The target is U6 snRNA-associated Sm-like protein LSm5 from Saccharomycetales.

Target sequence: MSLPDVLPLEVIDKTINQPVWIILQSNREFTGTLVGFDDFVNVIIDDAKEYIVNDNGENELVMEHHGRLLLSGGNINMLVPGGKKDI

Starting nanobody, numbered sequentially along the chain: QVQLVQSGGGLVQAGGSLRLSCAASVRLSDIMLIGWYRQAPGKQRELVADILHNGRTTYADSGKGRFTISRDNAKNTVYLQMNRLKPEDTAVYYCHAFITRGEPREAWGQGTQVTVSS

Predicted starting complex, target first:
Amino acid sequence: MSLPDVLPLEVIDKTINQPVWIILQSNREFTGTLVGFDDFVNVIIDDAKEYIVNDNGENELVMEHHGRLLLSGGNINMLVPGGKKDI
Amino acid sequence: QVQLVQSGGGLVQAGGSLRLSCAASVRLSDIMLIGWYRQAPGKQRELVADILHNGRTTYADSGKGRFTISRDNAKNTVYLQMNRLKPEDTAVYYCHAFITRGEPREAWGQGTQVTVSS
Repeated sequence: MSLPDVLPLEVIDKTINQPVWIILQSNREFTGTLVGFDDFVNVIIDDAKEYIVNDNGENELVMEHHGRLLLSGGNINMLVPGGKKDI
Repeated sequence: QVQLVQSGGGLVQAGGSLRLSCAASVRLSDIMLIGWYRQAPGKQRELVADILHNGRTTYADSGKGRFTISRDNAKNTVYLQMNRLKPEDTAVYYCHAFITRGEPREAWGQGTQVTVSS
């Protein structure tokens, strides 16, 4: 693990209370408001929308979560501050 | 297996106070987020208050200014102090935690009844 001039935790910290797009190592993705995270990048998001990427590469909404949702850092491939604008 | 053991509920007159306790079977340092939800008959379960591992608290508008969440790390216990209780605070209160030591998971307490009479 080699980091440039900006640590990932500092970038994630600036995303607190902001939209976030989270891509899992599976075909599942989430959008929602980032509530908190820990040093292992386990994250809690609020009012998340859950998507599955179909065979055509398109996002299909499969669930709207109400309230807090925990996502394990071990399952996260990428966390994108600002959410996903094209949904 | 994480256990959350609740205590402190009961019947109280409007304007009164109660303190709810939630004792965890793990260290609070293993818990990322812990707090209380409540559910009145016929209504959805709603957040009341919670506290993140870094100490940041969140309060729902319904109890804002009247409820205080706190923790005692030595006792692995989280408290909800409820003051100036109103009949609309009547509900079953559930302790809830997201645990991140080992496999990230959630746990719920058994629930405690709070009844506020007018």

All structures and outcomes here come from computed models of the complex, not from measurements.

## Design 1: D30S, R101D

Neither binder residue, D30 in CDR1 or R101 in CDR3, has a steady contact with the target. Swapping both is computed to be favorable, and this design becomes the incumbent. S30 and D101 make no consistent contact either, so the contacts do not explain the gain.

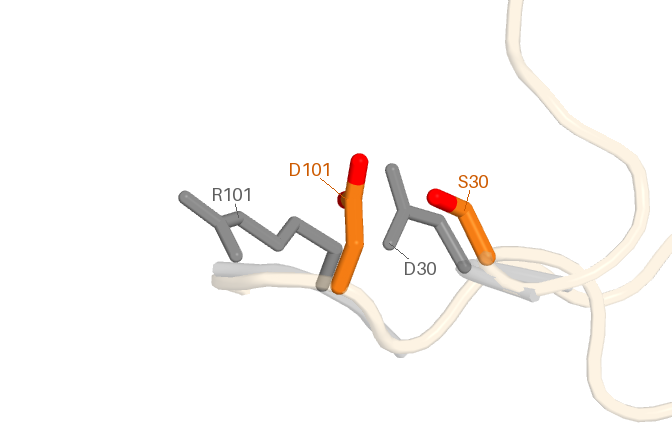
D30S and R101D, with old side chains gray and new ones orange; target residues, blue in the close-ups, are too distant to appear here. In every panel, a dashed line is a polar contact in that particular model; only those that persist from model to model count as bonds in the text.

## Design 2: D50Y, L52I

In CDR2, the binder's D50 forms a salt bridge with target R68, while L52 rests against target V35 and G36. The pair is computed to be strongly unfavorable. No reliable binding mode emerges. Tyrosine removes the charge that complements the arginine, a plausible cause, though isoleucine's branching may also fit poorly.

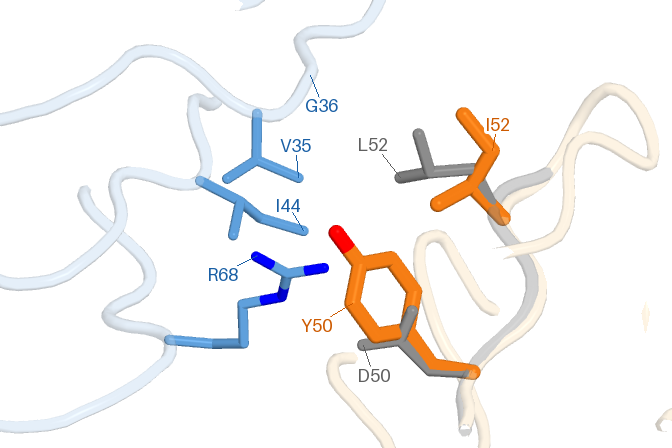
D50Y and L52I, overlaid on the earlier pose, with target V35, G36, I44 and R68.

## Design 3: D50E, R56S

Here the binder's salt-bridging D50 is lengthened, and R56, which only grazes target I16 and N17, is shortened. The result is computed to be neutral, so the incumbent stays. E50 still pairs with target R68, and S56 has no steady partner. The binder's L33 and T58 lose R68, and L52 loses target V35. Keeping the charge may be what makes these shifts tolerable.

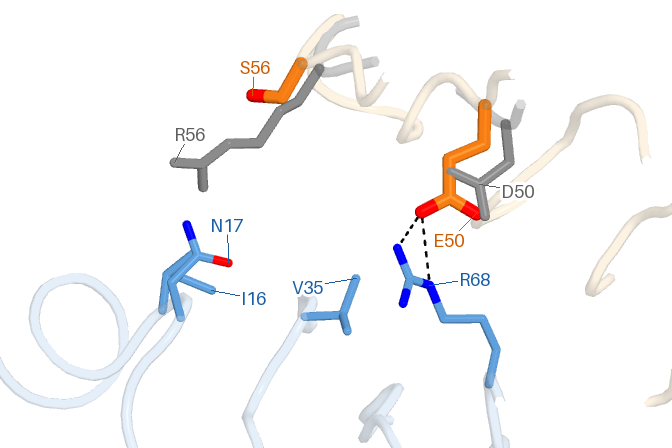
D50E and R56S with target I16, N17, V35 and R68.

## Design 4: L33D, L52S

Two binder leucines turn polar: L33 in CDR1, which lies against target I44 and R68, and L52, which covers target V35 and G36. This is computed to be heavily unfavorable. The model cannot place the nanobody with confidence, probably because small polar side chains cover this largely nonpolar strand surface poorly.

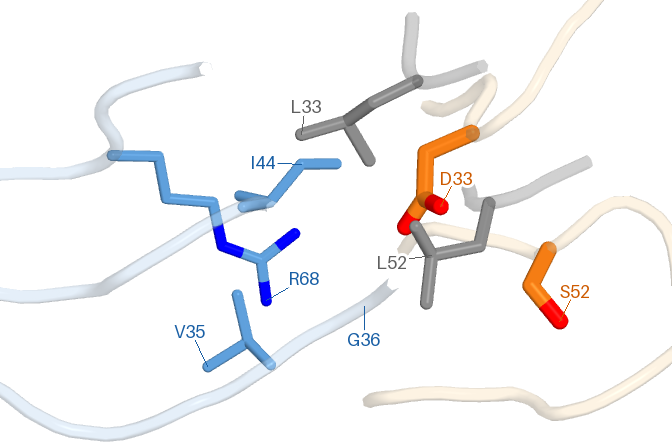
L33D and L52S with target V35, G36, I44 and R68.

## Design 5: H53N, T100S, G102K

The binder's H53 hydrogen-bonds to the backbone of target F37. In CDR3, T100 leans on target N42 and G102 has no steady partner. Together the swaps are computed to be favorable, and all three pass into the new incumbent.

N53 gives up the hydrogen bond, but S100 sits against target D38 and hydrogen-bonds to it, and K102 reaches target F40. The binder's D101 backbone now bonds to target N42, P104 also meets N42, and M32 gains target L70, while F98 loses target L69. A better seated CDR3 is the likely benefit, though no single swap can be credited.

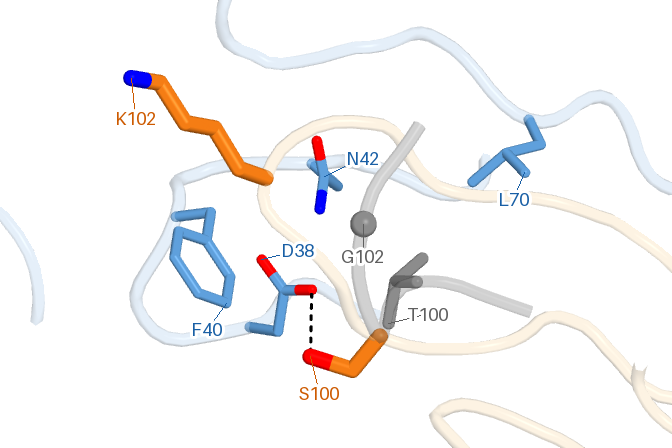
T100S and G102K with target D38, F40, N42 and L70.

## Design 6: R56Q, K102I

The binder's R56 brushes target I16 and N17, and K102 lies against target F40. Replacing them is computed to be neutral, leaving the incumbent in place. Q56 and I102 keep the same partners, which suggests that F40 is content with an aliphatic neighbor and that neither positive charge is essential.

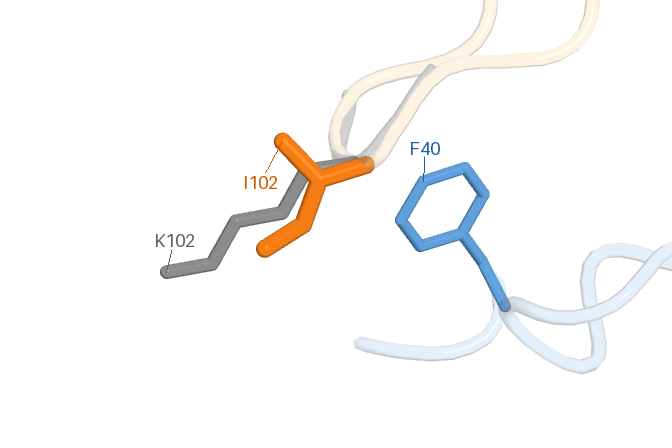
K102I with target F40.

## Design 7: S100Y, R105F

Aromatic rings replace the binder's S100, hydrogen-bonded to target D38, and R105, which skims target L70. The design is computed to be markedly unfavorable. Y100 contacts target F40 and N42 instead of D38, while F105 remains peripheral. The binder also loses the D101 backbone bond to N42, the K102 contact with F40 and the M32 contact with target V43. The bulk at 100 probably unseats the loop.

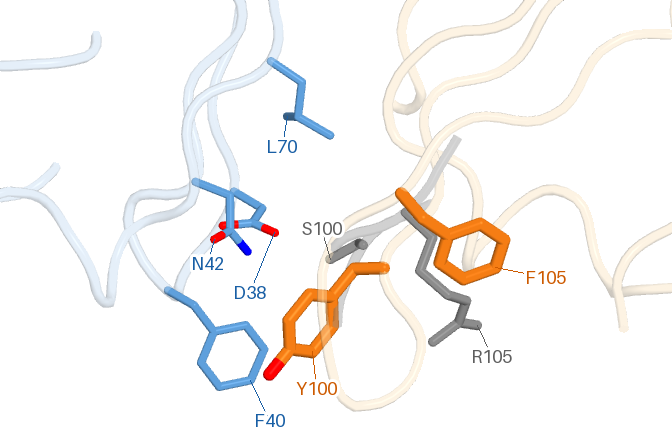
S100Y and R105F with target D38, F40, N42 and L70.

## Design 8: L33F, F98Y, K102V

The binder's L33 and F98 both contact target I44 and R68, with F98 extending to target L70, and K102 meets target F40. These swaps are computed to be strongly unfavorable. F33 actually adds target V35 and G36, and V102 keeps F40, but Y98 loses R68. The extra hydroxyl at 98 may be hard to accommodate, though it is not tested alone.

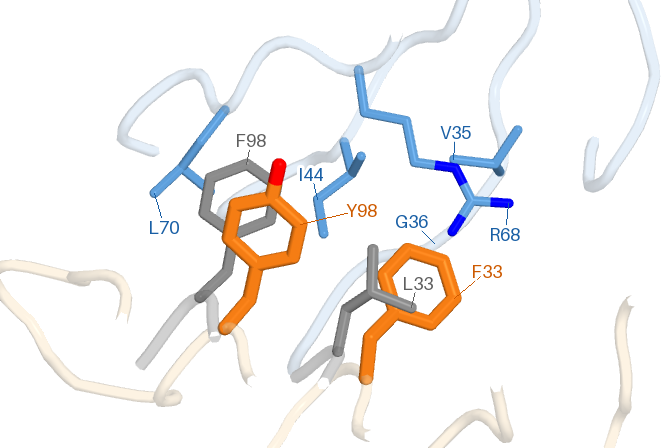
L33F and F98Y with target V35, G36, I44, R68 and L70.

## Design 9: L33I, F98A

The binder's L33 and F98, which share target I44 and R68, become isoleucine and alanine. By a wide margin, the change is computed to be unfavorable. I33 retains only I44, A98 touches only target L69, and the binder's M32 loses target V43. Removing the ring presumably leaves the center of the interface underfilled.

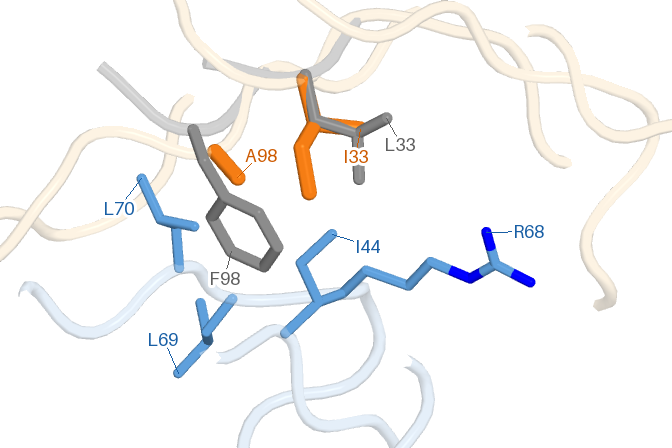
L33I and F98A with target I44, R68, L69 and L70, the old binder overlaid on the new pose.

## Design 10: F98H, P104T

In CDR3, the binder's F98 covers target I44, R68 and L70, and P104 sits against target N42, L70 and S72. Exchanging both is computed to be severely unfavorable. The prediction settles on no dependable arrangement. Histidine is smaller and more polar than phenylalanine, and losing proline may loosen the loop; either could be responsible.

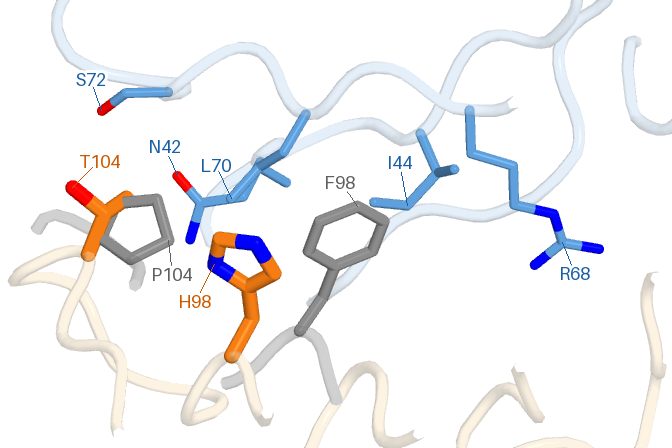
F98H and P104T with target N42, I44, R68, L70 and S72.

## Design 11: L33D, D101A, K102I

The binder's L33 contacts target I44 and R68, D101 bonds through its backbone to target N42, and K102 touches target F40. The combination is computed to be strongly unfavorable. Yet D33 keeps I44 and forms a salt bridge with R68, while A101 and I102 preserve their predecessors' contacts. Since design 6 tolerates I102, suspicion falls on placing a charge against I44, or on losing the D101 side chain.

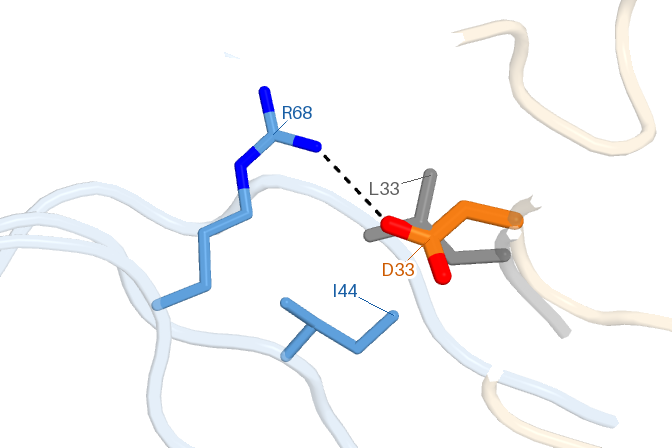
L33D with target I44 and R68.

## Design 12: L33F, D50F

Phenylalanine replaces both the binder's L33, beside target I44 and R68, and D50, the salt-bridge partner of R68. The outcome is computed to be heavily unfavorable. The nanobody's placement becomes uncertain. As in design 2, a ring has displaced the acid, probably depriving R68 of its countercharge and crowding the site.

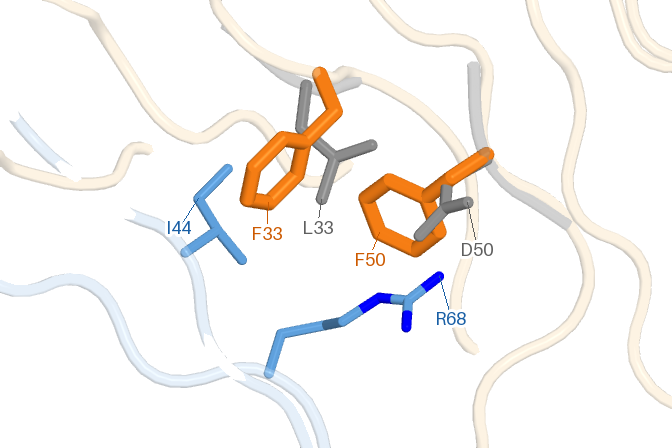
L33F and D50F, overlaid on the earlier pose, with target I44 and R68.

## Design 13: M32K, L33V, F98Y

The binder's M32 nestles among target F37, D38, N42, V43, I44 and L70, and both L33 and F98 touch I44 and target R68. Changing all three is computed to be sharply unfavorable. No trustworthy complex is predicted. Lysine would bring charge into a well-enclosed spot, valine shortens the reach at 33, and Y98 appears in another losing design, so the blame cannot be divided.

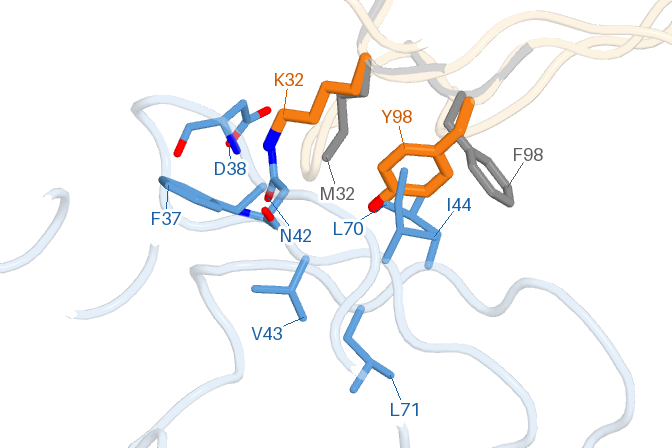
M32K and F98Y, overlaid on the earlier pose, with target F37, D38, N42, V43, I44, L70 and L71.

## Design 14: D50N, L52Q, S100F

These swaps alter the binder's D50, paired with target R68, L52, against target V35, and S100, bonded to target D38. They are computed to be strongly unfavorable. The nanobody adopts a different pose: N50 hydrogen-bonds to target S72, Q52 to the backbone of target L70, and F100 lands on target V35, G36 and I44. With the original polar anchors gone, the new ring seems to claim the nonpolar patch instead.

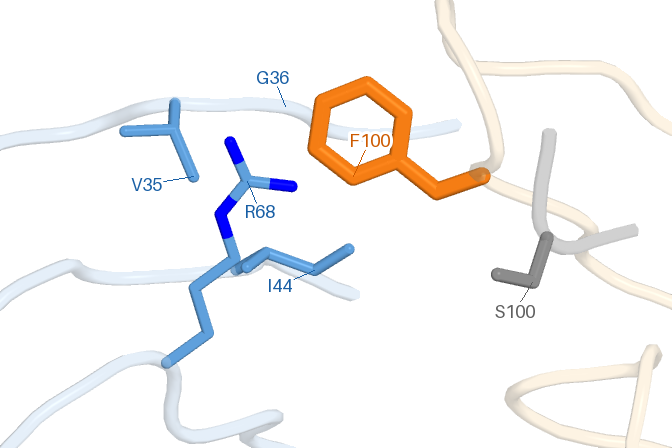
S100F with target V35, G36, I44 and R68, the old binder overlaid on the new pose.

## Design 15: L33Y, L52F, R105T

The binder's L33 contacts target I44 and R68, L52 touches target V35, and R105 is at the fringe of target L70. This set is computed to be favorable and is carried forward as the incumbent.

Y33 keeps both partners, F52 spreads across V35, G36 and I44 of the target, and T105 stays marginal. The binder's N53 and R56 gain hydrogen bonds to the target backbone at F37 and V35 respectively, although M32 loses target V43 and L70. Glycine has no side chain, so G36 plausibly leaves a flat surface that suits a ring. The swaps' separate contributions remain unresolved.

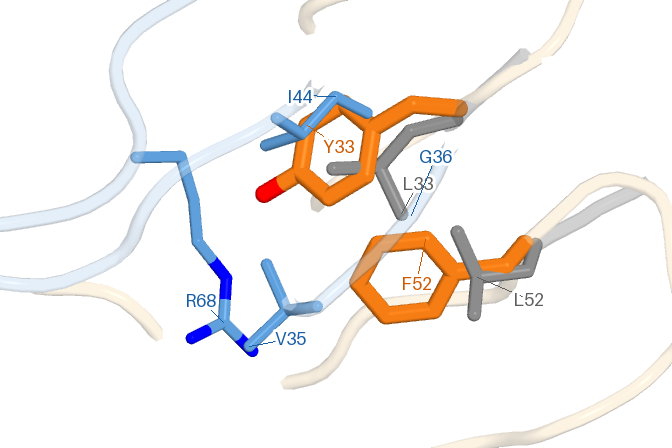
L33Y and L52F with target V35, G36, I44 and R68.

## Design 16: D50Q, F98V, T105Y

The binder's D50 pairs with target R68, F98 spans target I44, R68 and L70, and T105 just reaches L70. The swaps are computed to be severely unfavorable, and the incumbent stands. The model finds no convincing way to dock the variant, likely because R68 loses both its countercharge and a neighboring ring.

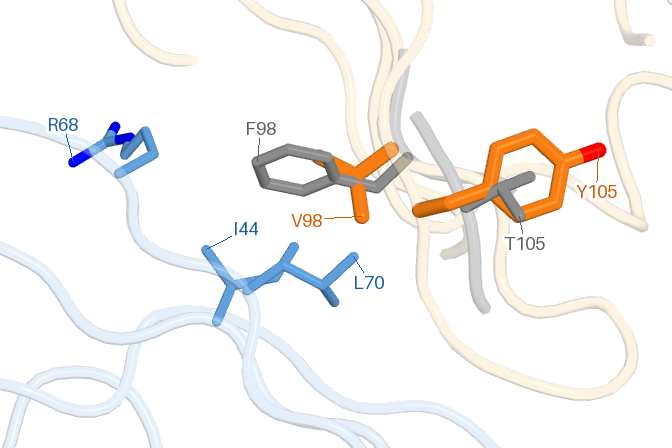
F98V and T105Y, overlaid on the earlier pose, with target I44, R68 and L70.

## Design 17: F52N, T58H, F98H

The binder's F52 covers target V35, G36 and I44, T58 hydrogen-bonds to target R68, and F98 contacts I44, R68 and target L70. This design is computed to be strongly unfavorable. Its orientation cannot be assigned reliably. Polar replacements for both phenylalanines probably strip away too much hydrophobic contact, obscuring any effect of H58.

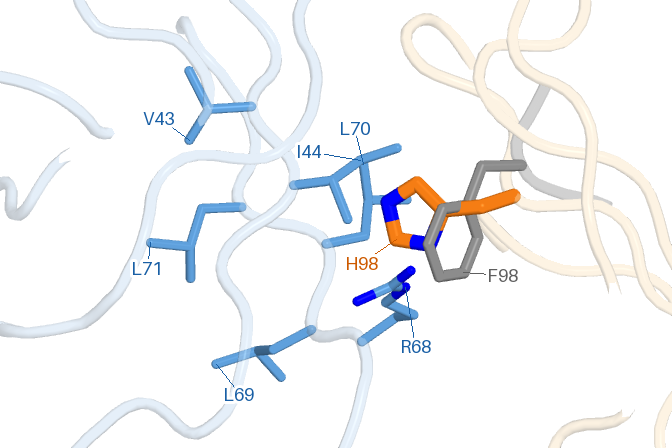
F98H, overlaid on the earlier pose, with target V43, I44, R68, L69, L70 and L71.

## What the predictions favor

Design 15 is the best overall, with a confidently modeled interface and far better predicted binding than the start. It carries D30S, L33Y, L52F, H53N, T100S, R101D, G102K and R105T.

Its sequence: QVQLVQSGGGLVQAGGSLRLSCAASVRLSSIMYIGWYRQAPGKQRELVADIFNNGRTTYADSGKGRFTISRDNAKNTVYLQMNRLKPEDTAVYYCHAFISDKEPTEAWGQGTQVTVSS

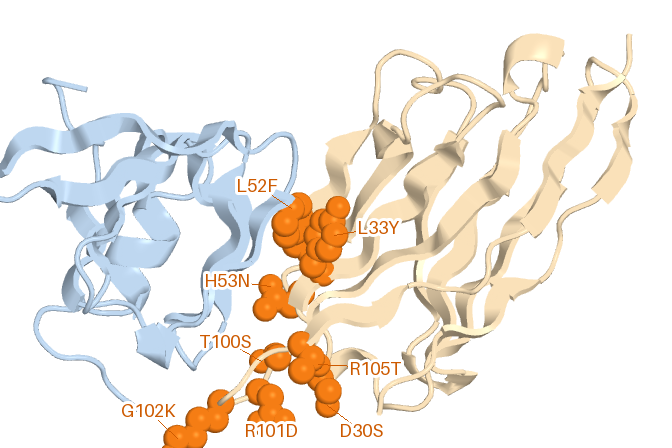
The final complex, target pale blue and binder pale orange, with side chains that differ from the start as orange spheres.

The predictions favor broad nonpolar coverage of the target's strands around I44. On the binder, that means M32 reaching toward target F37, Y33 and F98 against target I44 and R68, and F52 over target V35 and G36. Target R68 is best met by an acid at binder position 50, aspartate or glutamate, supported by a hydrogen bond from T58.

In the binder's CDR3, the models prefer a small hydroxyl side chain at 100 for target D38, the backbone of 101 near target N42, an aliphatic stretch at 102 for target F40, and P104 beside target L70 and S72. Binder positions 56 and 102 appear the most forgiving.

The changes to avoid are losing the acid at 50, replacing F98, putting small polar residues at 33 or 52, and adding a ring at 100. Every design with one of these is computed to be much worse, although each also carries other swaps.